Reading antibody mutants against ClpS

The target is the ATP-dependent Clp protease adapter protein ClpS from Corynebacterium diphtheriae: MYGATNDVNALGVVLSSSMATPSLDEEMAVEVASSENLPWMCIVWDDPVNLMSYVTYVFQTILGYSKKRATELMMQVHTEGKAVVSSGERDKVEADVKKLHTAGLWATMQQGG

The starting antibody Fv, numbered sequentially along each chain, is: VH: QVQLQESGPGLVKPSETLSLTCTVSGFSVSTDQKHWVRQAPGKGLEWLGVISPLEITYYNTPFTSRLTISVDTSKNQFSLKLSSVTAADTAVYYCARYGSFEKPHWGQGTLVTVSS VL: EIVLTQSPDFQSVTPKEKVTITCRASQSIYRYLHWYQQKPDQSPKLLIKHASTLASGIPSRFSGSGSGTDFTLTINSLEAEDAATYYCQQTLDAPLTFGQGTKLEIK

Computed backbone of the complex, before any changes:
Amino acid sequence: MYGATNDVNALGVVLSSSMATPSLDEEMAVEVASSENLPWMCIVWDDPVNLMSYVTYVFQTILGYSKKRATELMMQVHTEGKAVVSSGERDKVEADVKKLHTAGLWATMQQGG
Amino acid sequence: QVQLQESGPGLVKPSETLSLTCTVSGFSVSTDQKHWVRQAPGKGLEWLGVISPLEITYYNTPFTSRLTISVDTSKNQFSLKLSSVTAADTAVYYCARYGSFEKPHWGQGTLVTVSS
Amino acid sequence: EIVLTQSPDFQSVTPKEKVTITCRASQSIYRYLHWYQQKPDQSPKLLIKHASTLASGIPSRFSGSGSGTDFTLTINSLEAEDAATYYCQQTLDAPLTFGQGTKLEIK
């Protein structure tokens, strides 16, 4: 499986997958690790003990969102059970997850999707 | 096992500051929502306030000018100070901790009487 | 501020009967409603969390239902040990609030 599929494991661990095979002269330098090229996502899950005002505050101060955007993400967490609150390279997302854990939020990471 | 225990003077004079400490064990005081709740004799439960993991506090409206909740991570404690007390502040005071996937834990409560 | 109004304030009940206590919120609190039991000289004890989830160690005769603004605690065969005061509490946002309480006595 290639590309931005939603089949990434919920534990935030990404399994490597196969690459696309191009045509006969197709050895475009398609590098291995197709799943390794997918962006990582930081997911915050609904946590019934964290207050709406506090979650909004954390999104503003830890993740740098405006109050409007932090509020939108907070509402998504409470109404939909989760929200993707950041994405990018593994090291960035891992740092975001750690900051969110220090703030007491339930956060995980996963690749692609 | 998680335990919370309130401590402090049982008698406070009017106009003085009520000061209580909640000593916790079995978890870090820095990681969860830490609450104070009180109950006047024969009355219902009244939420006073909370200190969140980033030491952000939220206080019930009647107490915003008189209440301070703080954390001492080195002692694994959190505290309540309520200034300018009157007889209306006589109550059993509870500390409580609300964790994400655990039942809330309550202290046994301590009676504080405000009297001359 | 989210106001929780319980009904009734007081109820005297015969053992083995079904008891229903209601809690109404002044605005939607989704499922962030919890039920506590408090016996004299004891700290509150959680019965039901998140409207309907039975807390650990609580007998199955207790159940909760509802979402949004209207919530119900049910005791399906009252036992003598259930004589207590019952409180609902919301934890959606600060200030956290409790209902005024329902005192339940055994006839």

Every structure and effect on binding here is a computational prediction, not a measurement.

What happens with heavy-chain Q33F and F101G plus light-chain T91M? Q33 hydrogen-bonds to target N50, F101 rests on target W106, and T91 grazes target P48 and L51.

Result: This mutant is predicted to improve binding greatly and becomes the baseline. F33 lies against target V49, N50, Y54 and G104, G101 has no steady contact, and M91 only brushes the surface. The ring's broad coverage may help, but no swap can be credited alone.

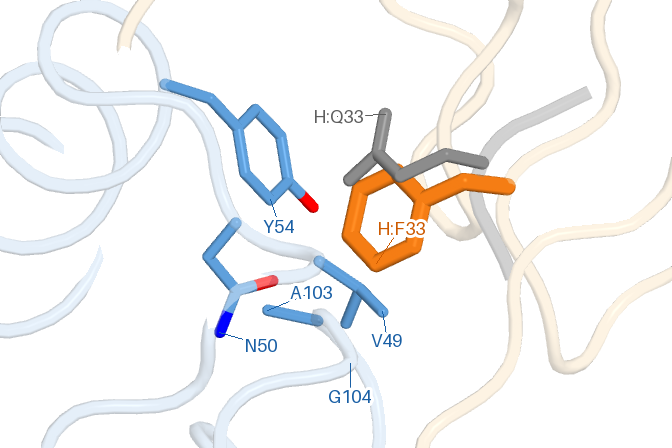
Heavy-chain Q33F, old side chain gray and new orange, with target V49, N50, Y54 and G104 in blue. Throughout, dashed lines are the polar contacts of just the one model drawn; the description keeps to bonds found in a majority of the models.

What do heavy-chain I56V and G99A do? I56 touches target Y54 and Y57, while G99 hardly reaches target V49.

Result: The pair is predicted to improve binding slightly and is carried forward. Both positions keep their partners, and heavy-chain L54 now reaches target I62, perhaps reflecting a closer fit against the helix.

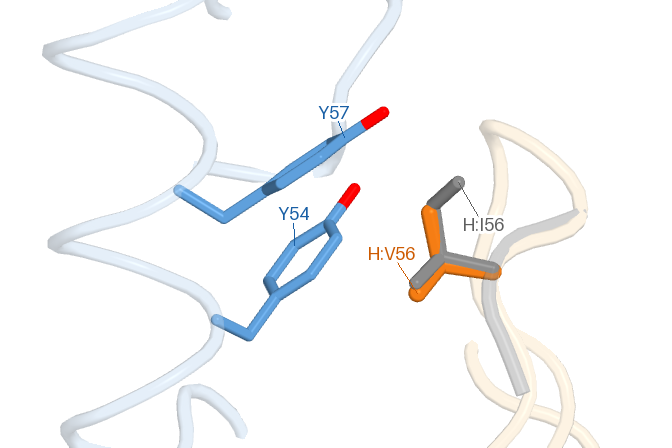
Heavy-chain I56V beside target Y54 and Y57.

How about heavy-chain S100T with light-chain H50F? S100 hydrogen-bonds to target D47, and H50 sits against target P48.

Result: Predicted binding hardly moves, so the baseline stays. T100 touches target D47 and W106 and hydrogen-bonds to the G104 backbone, while F50 covers target D47 and P48. These added contacts bring no evident advantage.

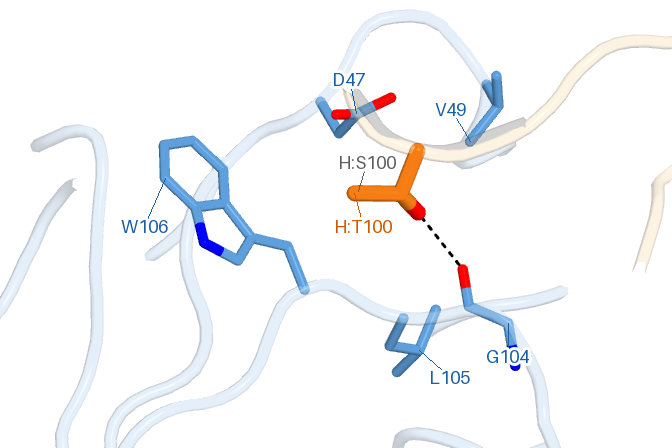
Heavy-chain S100T with target D47, G104 and W106.

What follows from heavy-chain P53N and L54V in CDR-H2? P53 meets target A103, and L54 nestles among target Y54, I62, T102 and A103.

Result: These swaps are predicted to impair binding severely and are dropped. N53 hydrogen-bonds to the target T102 backbone, but V54 retains only target Y54. The shorter valine probably leaves this largely nonpolar patch underfilled, though losing proline may contribute.

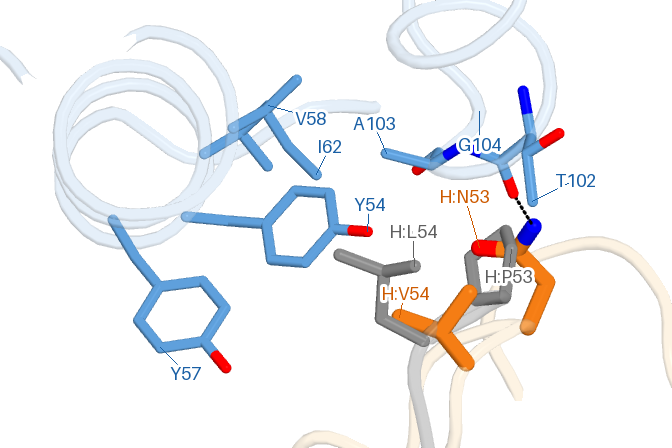
Heavy-chain P53N and L54V near target Y54, I62, T102 and A103.

How does CDR-H3 respond to heavy-chain Y98W and S100I? Y98 skims target V49, and S100 has its hydrogen bond to target D47.

Result: Binding is predicted to stay about the same, and neither swap is kept. W98 settles onto target V49, and I100 spans target D47, G104, L105 and W106. Wider coverage may merely offset the lost serine bond.

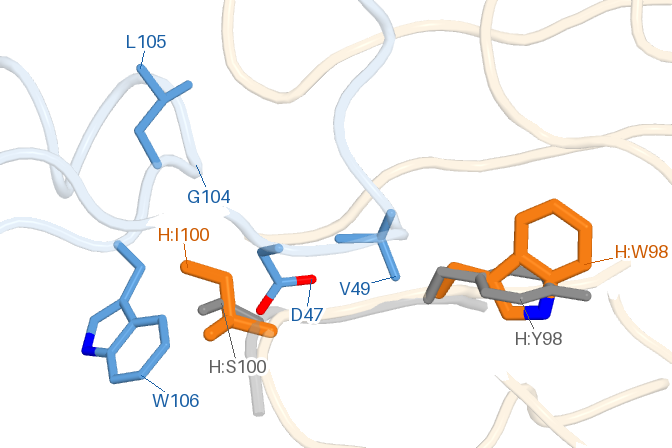
Heavy-chain Y98W and S100I with target D47, V49 and W106.

What about heavy-chain L54I with light-chain D93V? L54 contacts target Y54, I62, T102 and A103. D93 touches target M52 and S53, hydrogen-bonding to both the backbone and side chain of S53.

Result: The mutant is predicted to impair binding greatly, so the baseline stands. I54 no longer reaches target I62, and V93 only grazes target L51 and M52. Valine cannot replace aspartate's hydrogen bonds at the start of the target helix, a plausible cost, although isoleucine's different branching may also matter.

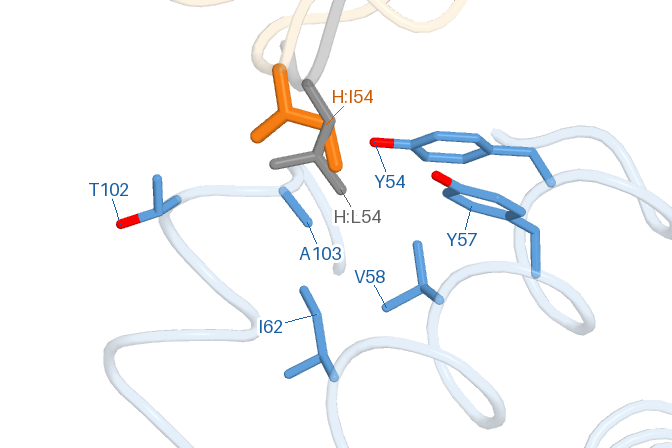
Heavy-chain L54I among target Y54, I62, T102 and A103.

What comes of heavy-chain S100Y and light-chain L92F? S100 bonds to target D47, while L92 lies against target M52, their backbones sharing a hydrogen bond.

Result: No appreciable change in binding is predicted, and both are set aside. Y100 hydrogen-bonds to target E26 and touches D47 and G104 through W106. F92 keeps the backbone bond and adds target H78. Heavy-chain L54, however, loses target I62 and T102, possibly cancelling the gains.

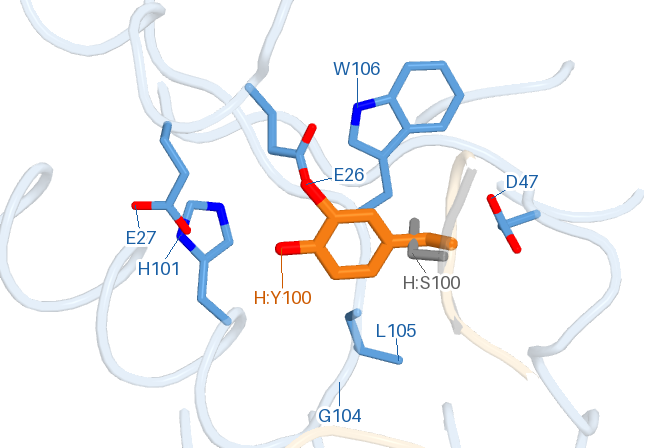
Heavy-chain S100Y with target E26, D47 and W106.

How do heavy-chain S52N, Y58F and A99R fare? S52 hydrogen-bonds to target Y54, Y58 leans on target S53 and Y54, and A99 brushes target V49.

Result: Together they are predicted to impair binding and are not retained. N52 touches target Y54 without the hydrogen bond, F58 adds target L51, and R99 finds no new partner. Extra bulk at 52 or 99 may fit poorly, but the contacts do not settle the cause.

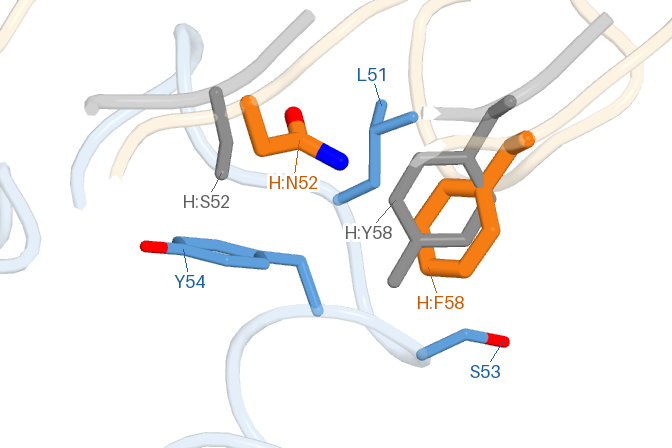
Heavy-chain S52N and Y58F beside target L51, S53 and Y54.

What if heavy-chain S100V accompanies light-chain Y32K? S100 hydrogen-bonds to target D47. Y32, in CDR-L1, hydrogen-bonds to target D46 and touches target H78.

Result: This combination is predicted to improve binding and becomes the baseline. K32 forms a salt bridge with target D46 and a hydrogen bond to target H78, while V100 rests on target D47 and W106. A positive charge facing this acidic loop is the likeliest explanation, though the lysine is not tested alone.

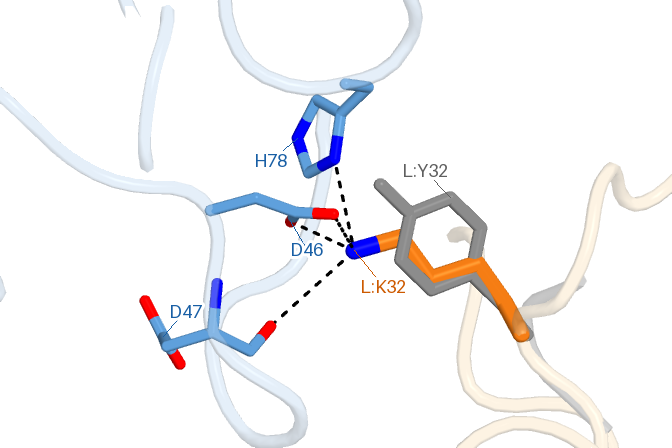
Light-chain Y32K with target D46, D47 and H78.

Where do heavy-chain V100K and light-chain H50L lead? V100 contacts target D47 and W106, and H50 contacts target D47 and P48.

Result: Predicted binding is essentially level, leaving the baseline in place. K100 forms a salt bridge with target E26, L50 touches target D46 and P48, and light-chain R31 pairs with target D46. Additional salt bridges apparently need not help, perhaps because water competes for the charges.

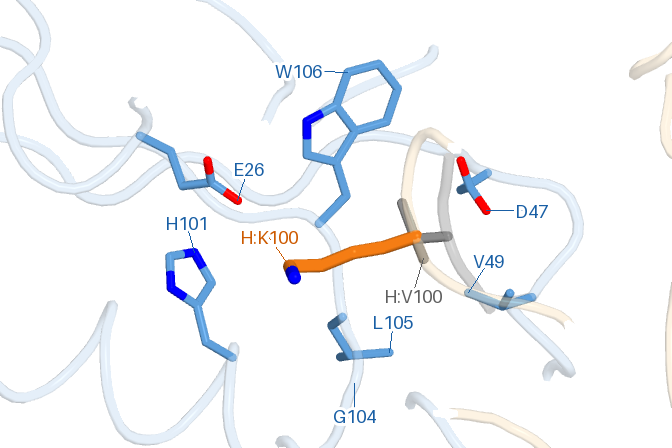
Heavy-chain V100K near target E26, H101, L105 and W106.

What is the effect of heavy-chain D32G with light-chain Y30F and L96V? D32 has no lasting target contact, Y30 touches target T79, and L96 touches target L51.

Result: The swaps are predicted to improve binding slightly, and all join the baseline. F30 and V96 keep the same partners, G32 stays out of contact, and light-chain M91 settles against target V49. The contacts offer no clear explanation.

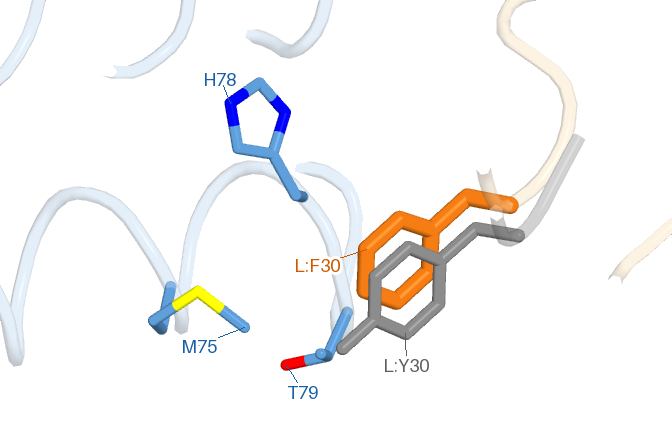
Light-chain Y30F beside target M75, H78 and T79.

What do heavy-chain V100T and light-chain A94P bring? V100 lies on target D47 and W106, while A94 scarcely meets target L51.

Result: With predicted binding about equal, the baseline is unchanged. T100 adds a hydrogen bond to target D47, and P94 sits against target L51. Light-chain K32 loses its bond to the target D47 backbone, so this may be an even trade.

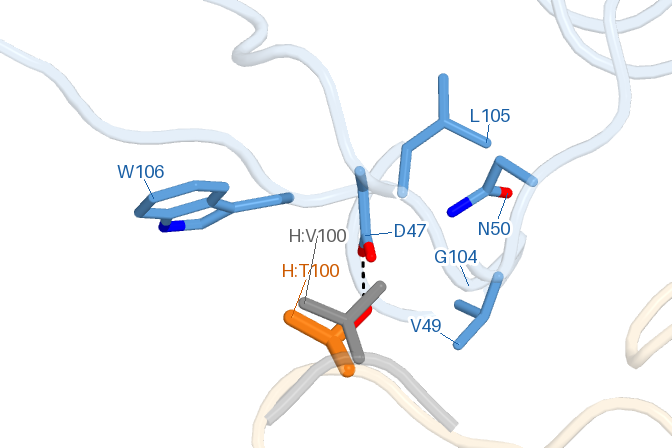
Heavy-chain V100T with target D47 and W106.

How about heavy-chain P53D and light-chain H34W? P53 touches target A103, and H34 touches target P48.

Result: The mutant is predicted to leave binding much as it is and is not adopted. D53 adds target G104 and W34 adds target V49. Meanwhile heavy-chain F33 loses target G104 and light-chain V96 loses target L51, suggesting that contact is mostly redistributed.

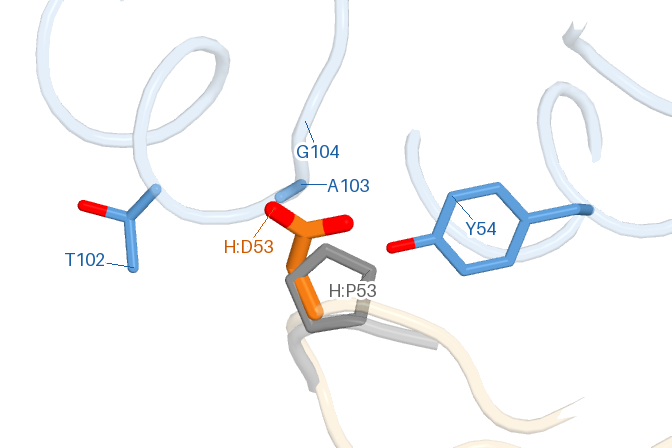
Heavy-chain P53D near target A103 and G104.

What happens with heavy-chain L54F and Y58F? L54 meets target Y54, I62 and A103. Y58 rests on target S53 and Y54 and hydrogen-bonds to the latter's backbone.

Result: Little difference in binding is predicted, and the baseline holds. F54 covers target I62, T102 and A103, while F58 keeps its neighbors without the hydrogen bond. Phenylalanine seems able to stand in at both sites.

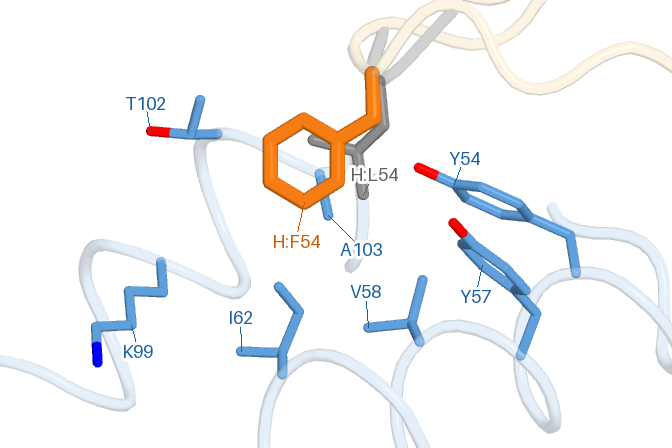
Heavy-chain L54F among target I62, T102 and A103.

What follows from heavy-chain F33N and Y58F with light-chain A55E? F33 covers target V49, N50, Y54 and G104, Y58 contacts target S53 and Y54, and A55 has no steady partner.

Result: Predicted binding is roughly unchanged, so these swaps are left out. N33 hydrogen-bonds to target N50 and the V49 backbone, F58 gives up tyrosine's hydrogen bond, and E55 remains unengaged. Polar bonds at 33 may compensate for the missing ring.

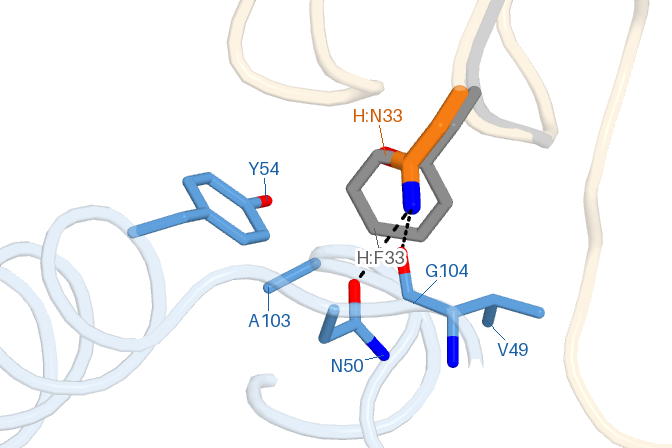
Heavy-chain F33N with target V49, N50, Y54 and G104.

The best design overall carries heavy-chain D32G, Q33F, I56V, G99A, S100V and F101G with light-chain Y30F, Y32K, T91M and L96V. It is predicted to bind far better than the start, and its sequence is: VH: QVQLQESGPGLVKPSETLSLTCTVSGFSVSTGFKHWVRQAPGKGLEWLGVISPLEVTYYNTPFTSRLTISVDTSKNQFSLKLSSVTAADTAVYYCARYAVGEKPHWGQGTLVTVSS VL: EIVLTQSPDFQSVTPKEKVTITCRASQSIFRKLHWYQQKPDQSPKLLIKHASTLASGIPSRFSGSGSGTDFTLTINSLEAEDAATYYCQQMLDAPVTFGQGTKLEIK

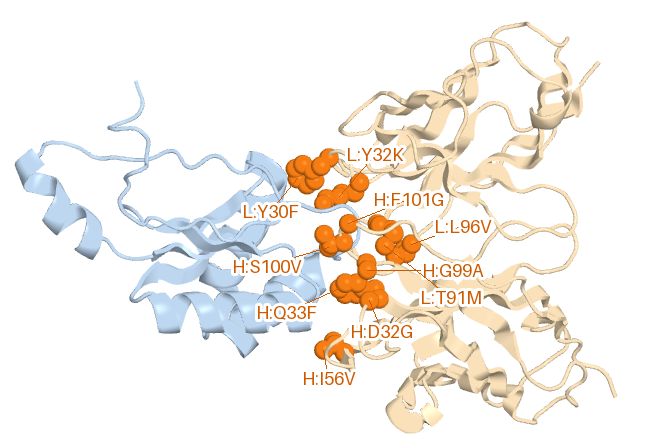
The final complex, target pale blue and antibody pale orange, with side chains that differ from the start as orange spheres.

For this target, the predictions favor nonpolar coverage alongside well-placed polar contacts, though the swaps come in groups and individual roles remain inferences. On the light chain, they favor lysine at 32 facing target D46, aspartate at 93 bonding to target S53, and a backbone bond from 92 to target M52. On the heavy chain, they favor leucine or phenylalanine at 54 near target I62 and A103, with serine at 52, valine at 56 and an aromatic ring at 58 around target Y54. Heavy-chain 33 accepts phenylalanine or asparagine against target V49 and N50.

The predictions argue against the combinations that put valine or isoleucine at heavy-chain 54, remove the light-chain 93 aspartate, or enlarge heavy-chain 52 and 99. Heavy-chain 100 tolerates varied side chains, but simply adding contacts there brings no clear gain in predicted binding.